# An antibody Fv against a Bacteroidales acyl carrier protein

The surface this antibody covers on its target, an acyl carrier protein from Bacteroidales, is made of short helices and their adjoining loops, with hydrophobic patches among charged and polar side chains. All structures and outcomes here are computed: a prediction decides each verdict, and no assay is involved.

Target sequence: IFTMEINEFIEKFAEVVEVEDASALNADTKFRDLDEWSSLAGLSVITMFDEDFNVELTVAEFRQAVTVGDLYNMLEK

Starting design: VH: EVQLQESGPSLVKPSQTLSLTCSVTGDSITKGSWNWIRKFPGNKLEYMGYIIYSGGTYYNPSLESRISITRDTSKNQYYLQLNSVTTEDTATYFCARDGSLTLGGYWGQGTTLTVSS VL: QAVVTQESALTTSPGETVTLTCRSSTGAVANGYVANWVQEKPDHLFTGLIGGTSNRLPGVPARFSGSLIGDKAALTITGAQTEDEAIYFCALLSEDDMVFGGGTKLTVL

Folding the sequences together gives this model.
């Protein structure tokens, strides 16, 4: 069951990745293009899925995501 | 408890297509990510590719021209197809399921394939 | 693509502590990789031990632990048992790479 609005997800994502200006993010943002992005940020996002949303997200599943919206949709995978 | 079981031929002739099945019980392949890994003689492991819950796939670039990974969610099975095999493809083939930051948390028993005339 | 290097063989004795290591040709493991450790016993029996560099998988005995030591990932067996005689593979994972090491044969005498 879907329990979170996309804007709430974007705020949490921005916090985890330490994005300077979260207001510039939306569902179409290609997150690997962010200046703050690194492979360590990816590991933090996977951890966020487990710890904050109780969703198992594998490295393989994460690799298939391109946009923030893709990640959001993975909450209901 | 998730269990994975490989099945398919044990002998294939060069230039033929290898087709293997992974049957999964105890979990649904519509969740998570599902791998093929092979072990060559001499203890070398090679990651071949995966299929994830949405049907998205990844193939090791060394195999990309020859490999296909598909699934049948109604049977809870996923498949490996490897075209144009040579004796270099002789190996034990494993299916495996990942955890979050874990490659191959659960492995099948493996199936040994020999490519020989 | 990275080359992942492990000791080819190590020998230990029951009750001893032994540490296996795993390094990347591209740099420190901590810089963008998580390490995984799997155990292979005869015949082709693979069991996952450690994921996320330090997280013991369910059912894995507490004597197995994962860590980083310098630039390398490490698997430590504290109080090795004869049943721990096996081949141990590390895998280094990032969003760009999924690479296995060559495996370490651990002999327990």
């Amino acid at each position: 069951i879907f329990t979170m609005e996309i804007n709430e997800f974007i705020e949490k994502f921005a916090e985890v990745v330490e994005v300077e200006d979260a207001s510039a993010l939306n569902a179409d943002t290609k997150f690997r293009d962010l200046d703050e992005w690194s492979s360590l940020a990816g590991l933090s996002v996977i951890t966020m899925f487990d710890e904050d949303f109780n969703v198992e997200l594998t490295v393989a599943e994460f690799r298939q995501a391109v946009t923030v919206g893709d990640l959001y949709n993975m909450l209901e995978k | 408890e998730v269990q994975l079981q490989e099945s398919g031929p044990s002998l294939v002739k060069p230039s033929q297509t290898l087709s293997l099945t992974c049957s999964v019980t105890g979990d649904s392949i519509t969740k998570g990510s599902w791998n093929w890994i092979r072990k060559f003689p001499g203890n070398k492991l090679e990651y071949m590719g995966y299929i994830i819950y949405s049907g998205g796939t990844y193939y090791n670039p060394s195999l990309e021209s020859r490999i296909s990974i598909t699934r049948d969610t109604s049977k809870n099975q996923y498949y490996l197809q490897l075209n144009s095999v040579t004796t270099e493809d002789t190996a034990t083939y494993f299916c495996a399921r990942d955890g979050s930051l874990t490659l191959g948390g659960y492995w099948g028993q493996g199936t040994t394939l020999t490519v020989s005339s | 693509q990275a080359v992942v290097t492990q000791e080819s063989a190590l020998t230990t004795s029951p009750g001893e502590t032994v540490t296996l290591t795993c390094r990347s040709s591209t740099g420190a493991v901590a810089n963008g990789y998580v390490a995984n450790w799997v155990q292979e016993k005869p015949d082709h029996l693979f069991t996952g031990l450690i994921g996320g560099t330090s997280n013991r998988l369910p059912g894995v005995p507490a004597r197995f632990s994962g860590s980083l030591i310098g630039d390398k990932a490490a698997l430590t067996i504290t109080g090795a048992q004869t049943e721990d005689e096996a081949i141990y593979f590390c895998a280094l994972l990032s969003e760009d790479d999924m690479v296995f090491g060559g495996g370490t044969k651990l002999t327990v005498l």

Binder residues are marked HC (heavy chain) or LC (light chain), and unmarked residues are the target's. Numbering runs sequentially along each chain. Each design is made from, and compared with, the template: the best design so far.

## The light-chain loops and CDR-H3

HC Asp98 rests against Thr58, and LC Val34 against Leu43. Do HC Asp98His and LC Val34Leu make a better or a worse binder? A worse one, by prediction, so the template stands. The complex cannot be modelled with confidence. Either larger side chain may crowd its site, but no contacts are available to show it.

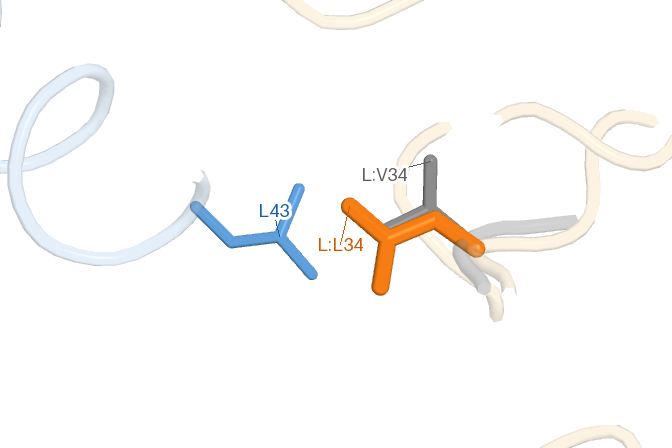
LC Val34Leu is shown near Leu43 with the variant laid onto the template's pose, the old side chain gray, the new one orange and the target blue. Only one of the repeated predictions is pictured each time, with dashes for its possible hydrogen bonds; only those that persist from model to model count as bonds in the text.

LC Gly32 skims Ser39 and Leu40, while LC Met98 lies against Ala60. Do LC Gly32Arg and LC Met98Thr damage binding? They don't; predicted binding improves, and both enter the template. LC Thr98 hydrogen-bonds to Arg63, as the backbones of LC Ser94 and LC Asp97 now do, while LC Arg32 only grazes the target. This polar network probably outweighs lost packing, including HC Tyr58 against Arg63 and LC Val34 against Leu43, though neither mutation is tested alone.

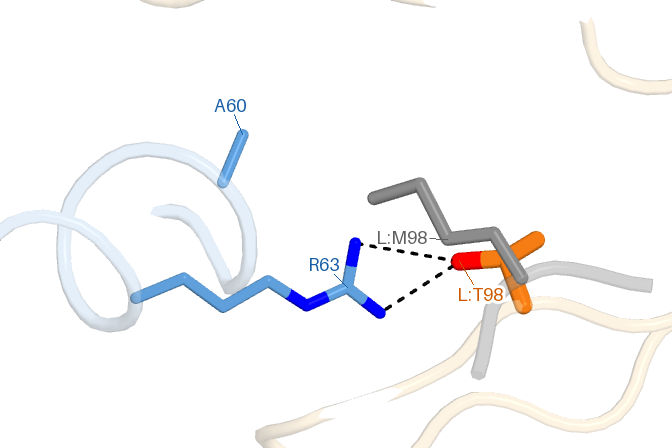
LC Met98Thr is shown with Ala60 and Arg63.

The backbone of HC Gly32 hydrogen-bonds to Glu61, and HC Ser100 bonds with Glu56, Leu57 and Val59. What is the call on HC Gly32Ala with HC Ser100Asn: keep, cut or indifferent? Indifferent; computed binding is about flat, and the template stays. HC Asn100 bonds with Ile46, Glu56 and Leu57. HC Ala32 loses the Glu61 bond, but HC Ser33 picks one up, so the exchanges may cancel.

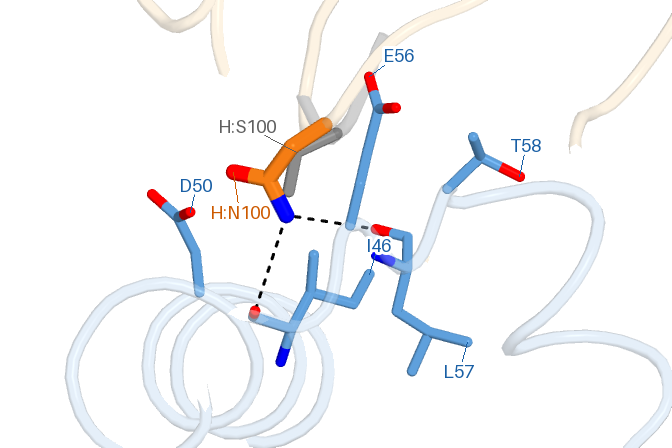
HC Ser100Asn is shown with Ile46, Asp50, Glu56, Leu57 and Thr58.

## The central helix and the loops around it

HC Tyr50, in CDR-H2, sits against Ala60 and hydrogen-bonds to its backbone and to Gln64. LC Arg32 brushes Ser39, Leu40 and Leu43. Is the binder better or worse with HC Tyr50Phe and LC Arg32Asp? It is predicted to be worse, and both are dropped. HC Phe50 contacts Ala60, Arg63 and Gln64 but has no hydroxyl for hydrogen bonding, a likely cost. LC Asp32 remains peripheral, although its charge may also matter on this acidic target.

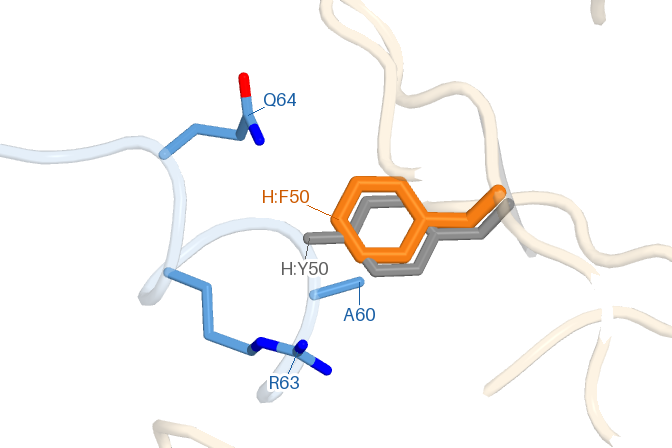
HC Tyr50Phe is shown with Ala60, Arg63 and Gln64.

HC Leu101 nestles against Ile46, and LC Asp96 has only a glancing contact with Arg63. Does binding suffer from HC Leu101Pro and LC Asp96Ser? It does, severely in the prediction, and the template is unchanged. No reliable arrangement of the complex emerges. Proline may both bend CDR-H3 and uncover the hydrophobic Ile46.

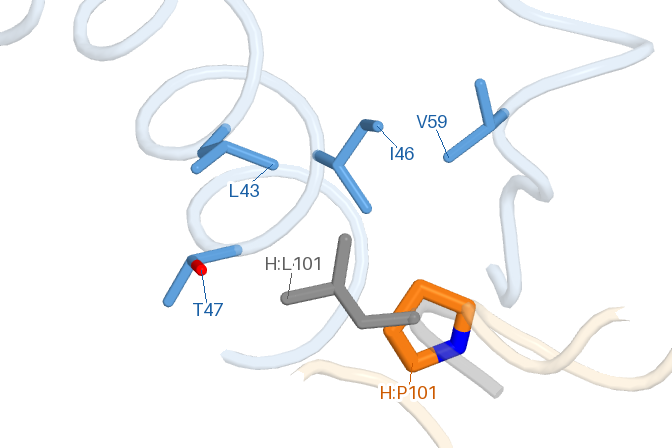
HC Leu101Pro is shown with Leu43, Ile46, Thr47 and Val59.

HC Ser33 hydrogen-bonds to Thr58, and HC Tyr50 holds Ala60 and Gln64. Should HC Ser33Tyr with HC Tyr50Glu be kept, cut or met with indifference? Cut; modelled binding is far worse. The binder's placement becomes uncertain. A bulky ring may not fit beside Thr58, and glutamate would bring negative charge toward Glu61.

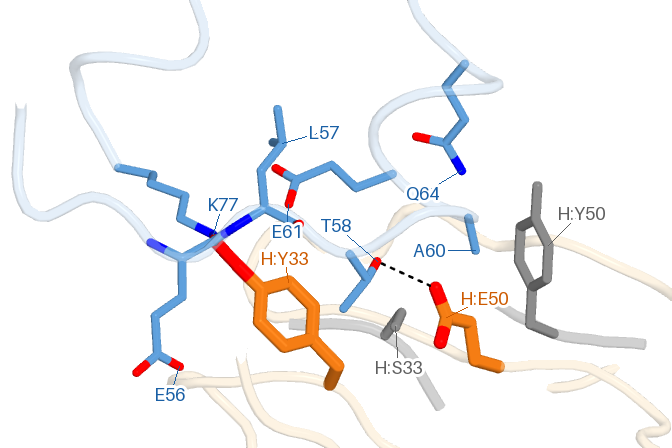
HC Ser33Tyr and HC Tyr50Glu are shown with Thr58, Ala60, Glu61, Gln64 and nearby target residues.

HC Tyr53 leans on Glu61 and Lys77, and LC Thr98 hydrogen-bonds to Arg63. Which way do HC Tyr53Asp and LC Thr98Ala move the binder? Toward worse predicted binding, so neither is retained. HC Asp53 sits near the similarly charged Glu61, LC Ala98 makes no lasting contact, and the HC Thr57 backbone loses its bond to Gln64. Repulsion and the missing hydroxyl are both plausible causes.

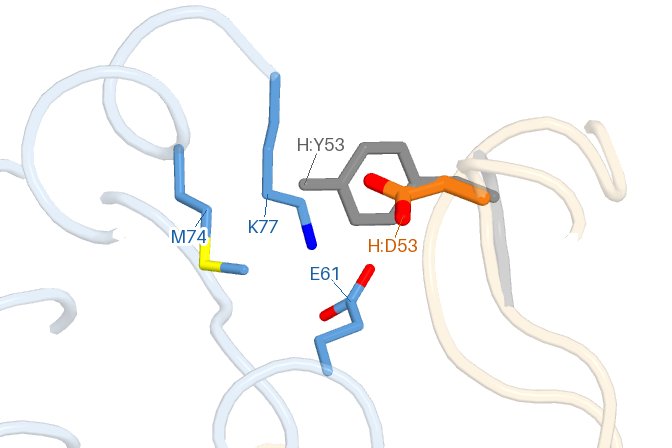
HC Tyr53Asp is shown with Glu61, Met74 and Lys77.

HC Tyr50 bonds with Ala60 and Gln64, and the LC Ser94 backbone with Arg63. Do HC Tyr50Arg and LC Ser94Arg harm binding? They do; computed binding falls sharply, and the template remains. The model finds no trustworthy fit. Both mutations would place long, positive side chains near Arg63, which may repel them.

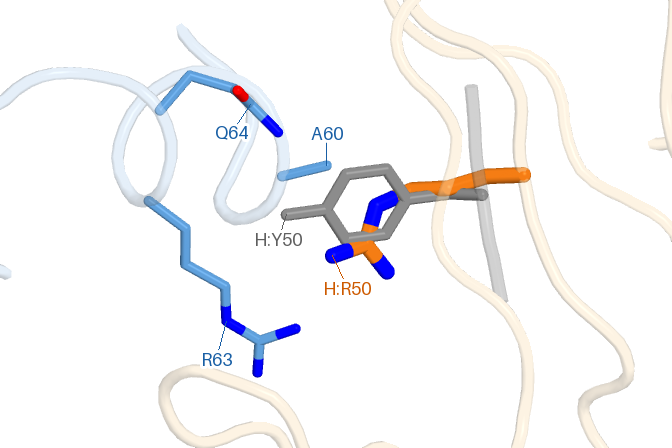
HC Tyr50Arg is shown with Ala60, Arg63 and Gln64.

## CDR-L3, CDR-H2 and the edge of CDR-L1

LC Ser94 and LC Thr98 both hydrogen-bond to Arg63, the former through its backbone. Keep, cut or indifferent for LC Ser94Val with LC Thr98Ser? Cut; binding is predicted to worsen. Both Arg63 bonds survive, but the backbone bond between HC Ser100 and Val59 disappears. Local contacts do not explain the result, and a subtle change in loop shape is only one possibility.

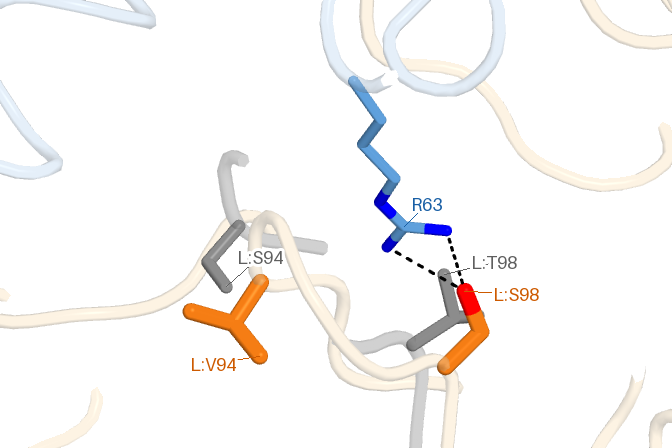
LC Ser94Val and LC Thr98Ser are shown with Arg63.

HC Ile52 fits against Ala60, Glu61 and Gln64, while LC Asn31 just reaches Leu40. Do HC Ile52Leu and LC Asn31Thr give a better or a worse binder? A worse one in the model, and they are set aside. Both new residues keep the same partners, yet HC Thr57 loses its bond to Gln64 and HC Ser100 its bond to Val59. Leucine's different branching may seat the helix less well.

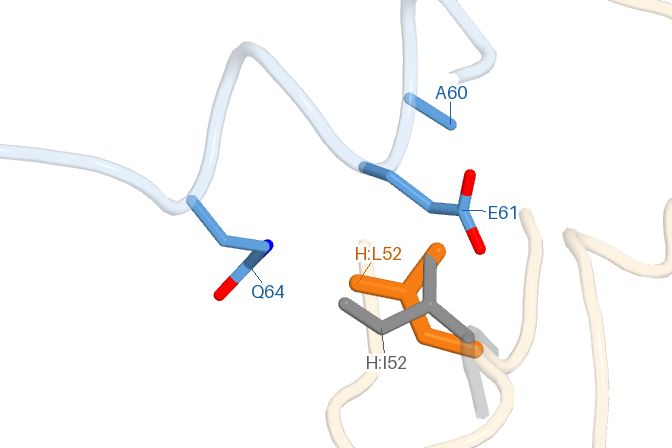
HC Ile52Leu is shown with Ala60, Glu61 and Gln64.

LC Tyr33 grazes Leu43, and the LC Asp97 backbone bonds with Arg63. Is binding damaged by LC Tyr33Val and LC Asp97Tyr? It is; predicted binding suffers greatly, so the template holds. No dependable complex is obtained. These residues may support their loops' shapes, and aspartate's charge may suit the vicinity of Arg63.

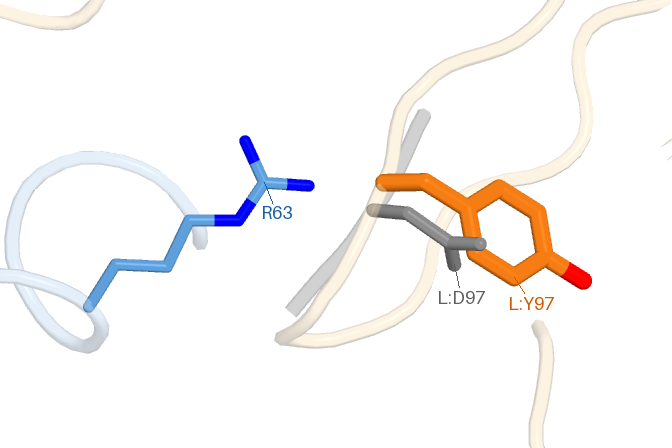
LC Asp97Tyr is shown with Arg63.

HC Tyr53 contacts Glu61 and Lys77, and LC Leu93 lightly meets Leu43 and Val59. What is the verdict on HC Tyr53Asp with LC Leu93Trp: keep, cut or indifferent? Cut; computed binding worsens. LC Trp93 settles against Val59, HC Leu101 reaches Leu43, and HC Asp53 forms a salt bridge with Lys77. However, that aspartate again lies near Glu61, and the backbone bonds to Gln64 and Val59 are lost. Both designs with HC Asp53 fare worse, suggesting that an acid is poorly placed here.

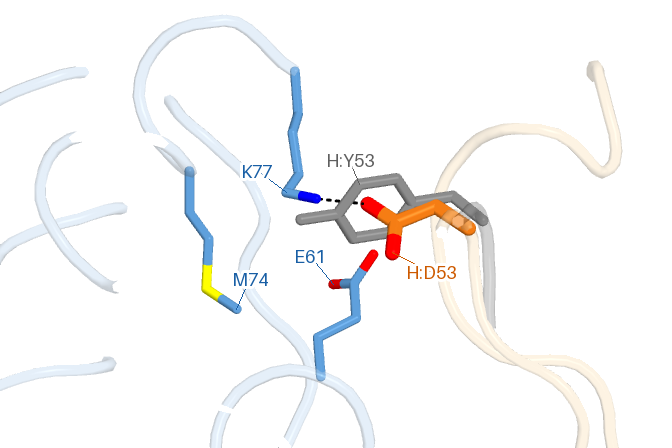
HC Tyr53Asp is shown with Glu61, Met74 and Lys77.

## The Trp37 loop and CDR-H3

HC Lys31 has no persistent target contact. LC Glu95 forms a salt bridge with the target's Arg32, touches Phe62 and bonds to Arg63 through its backbone. Do HC Lys31Ser and LC Glu95Gln yield a better or a worse binder? A far better one, by prediction, and both join the template.

LC Gln95 gives up the salt bridge but hydrogen-bonds to the backbones of Ser38, Ala41 and Gly42, fits against Ser39, Gly42 and Phe62, and retains the Arg63 bond. The LC Asn31 backbone gains a bond to Ser39 and HC Ser33 one to Glu61, while HC Ser100 loses its hydrogen bonds. Unlike glutamate, a neutral amide can both donate and accept hydrogen bonds, which probably suits this backbone-lined site. HC Ser31 makes no stable contact, but an indirect contribution cannot be excluded.

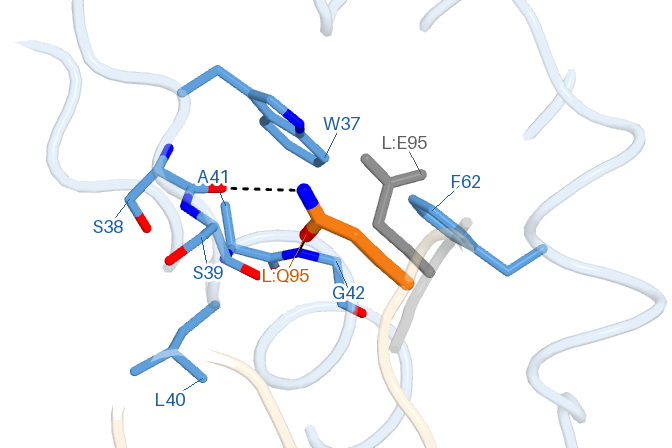
LC Glu95Gln is shown with Trp37, Ser38, Ser39, Ala41, Gly42 and Phe62.

HC Ser100 now sits loosely beside Ile46, Asp50 and the stretch from Glu56 to Val59, and LC Asp96 brushes Arg63. Do HC Ser100Phe and LC Asp96Pro hurt binding? They do; modelled binding drops steeply, and both are discarded. The complex is no longer predicted reliably. Phenylalanine may be too large where serine and asparagine fit, and proline may distort CDR-L3.

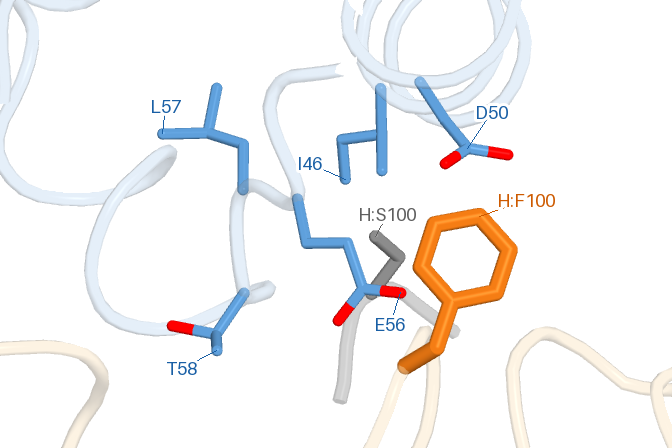
HC Ser100Phe is shown with Ile46, Asp50, Glu56, Leu57 and Thr58.

HC Leu103 and HC Gly105, in CDR-H3, have no regular contact with the target. Keep, cut or indifferent for HC Leu103Phe with HC Gly105Leu? Keep; predicted binding improves, and this becomes the template. Neither new residue engages the target, though LC Gln95 now also rests against Trp37. The contacts explain little; the larger side chains might brace CDR-H3 or the pairing of the chains.

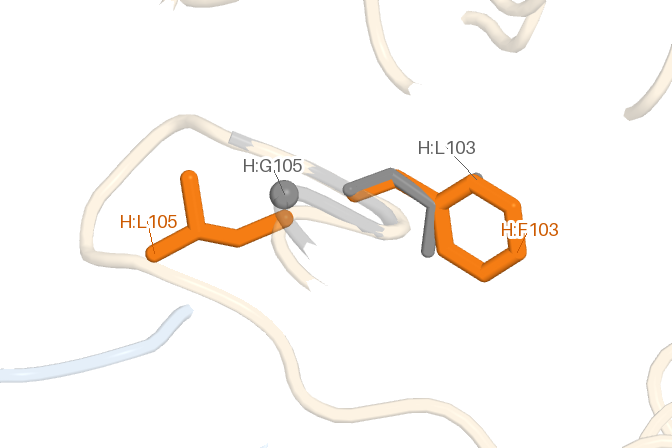
HC Leu103Phe and HC Gly105Leu are shown, with no target residue close enough to be drawn.

## The faces around Ala60 and Ile46

HC Tyr50 lies against and hydrogen-bonds with Ala60 and Gln64, while LC Thr98 bonds with Arg63. Is the binder better or worse after HC Tyr50Arg and LC Thr98Pro? Far worse in the prediction, leaving the template as it is. No convincing placement is found. Arginine probably cannot reproduce the tyrosine's fit, and proline has no hydroxyl to offer Arg63.

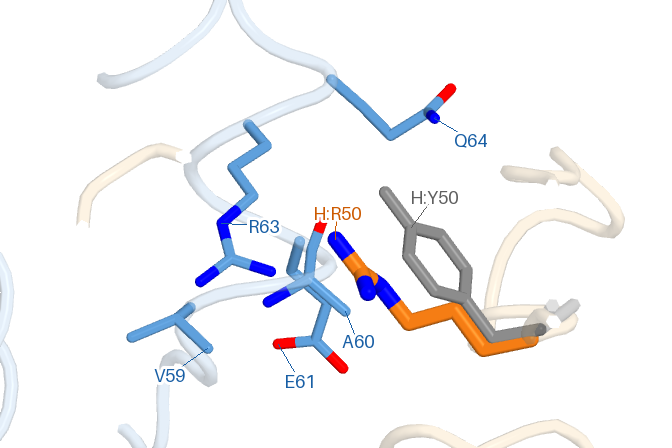
HC Tyr50Arg is shown with Val59, Ala60, Glu61, Arg63 and Gln64, the variant laid onto the template's pose.

HC Leu101 covers Ile46, and the LC Ser94 backbone bonds with Arg63. Do HC Leu101Thr and LC Ser94Leu damage binding? They do; computed binding suffers, and neither is carried forward. HC Thr101 touches Ile46 and Glu56, LC Leu94 loses hold of the target, and the binder shifts. HC Ser33 moves from Thr58 to Ala60 and Arg63, while HC Tyr50 meets Arg63 but loses its bond to Ala60. Less hydrophobic cover at one position or extra bulk at the other may be responsible.

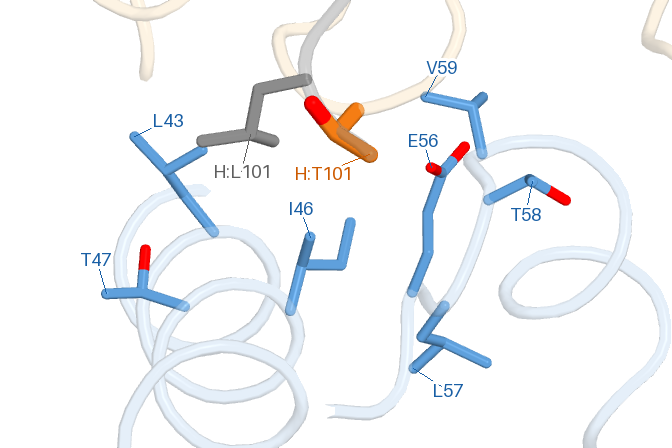
HC Leu101Thr is shown with Ile46, Glu56 and neighboring target residues.

## The whole interface

The best design carries HC Lys31Ser, HC Leu103Phe, HC Gly105Leu, LC Gly32Arg, LC Glu95Gln and LC Met98Thr. It is predicted to bind far better than the starting design, with a confidently modelled interface.

Final design: VH: EVQLQESGPSLVKPSQTLSLTCSVTGDSITSGSWNWIRKFPGNKLEYMGYIIYSGGTYYNPSLESRISITRDTSKNQYYLQLNSVTTEDTATYFCARDGSLTFGLYWGQGTTLTVSS VL: QAVVTQESALTTSPGETVTLTCRSSTGAVANRYVANWVQEKPDHLFTGLIGGTSNRLPGVPARFSGSLIGDKAALTITGAQTEDEAIYFCALLSQDDTVFGGGTKLTVL

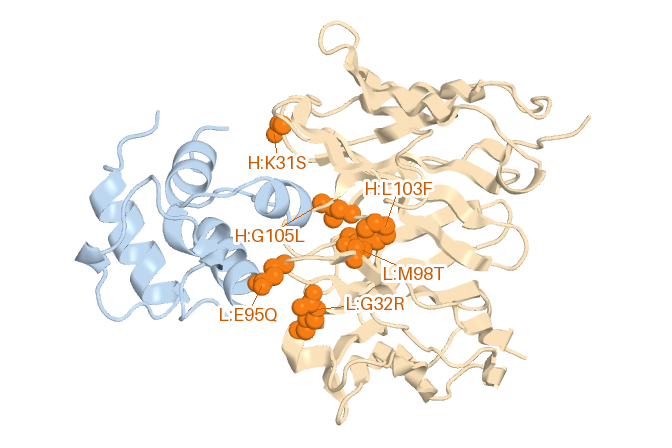
The final complex is shown with the target pale blue, the binder pale orange and the side chains that differ from the start as orange spheres.

Because the mutations come in pairs, each single-position preference is an inference. On the light chain, the predictions favor a neutral amide at LC 95 to meet the backbone around Ser38, Ala41 and Gly42. They also favor a CDR-L3 that surrounds Arg63 with hydrogen bonds, from the hydroxyl of LC Thr98 and the backbones of the small LC Ser94, LC Gln95 and LC Asp97.

On the heavy chain, they favor tyrosine's ring and hydroxyl at HC 50 for Ala60 and Gln64, isoleucine at HC 52, and an uncharged ring at HC 53 beside Glu61. Small polar residues suit HC 33 and HC 100, and the hydrophobic HC Leu101 suits Ile46. HC Arg97 pairs with Glu56 and LC Leu93 meets Val59, while larger hydrophobic residues at HC 103 and HC 105 appear to help indirectly.

The predictions argue against charge at HC 50, an acid at HC 53, bulk at HC 33, HC 100 or LC 94, and proline in the contacting parts of CDR-H3 and CDR-L3.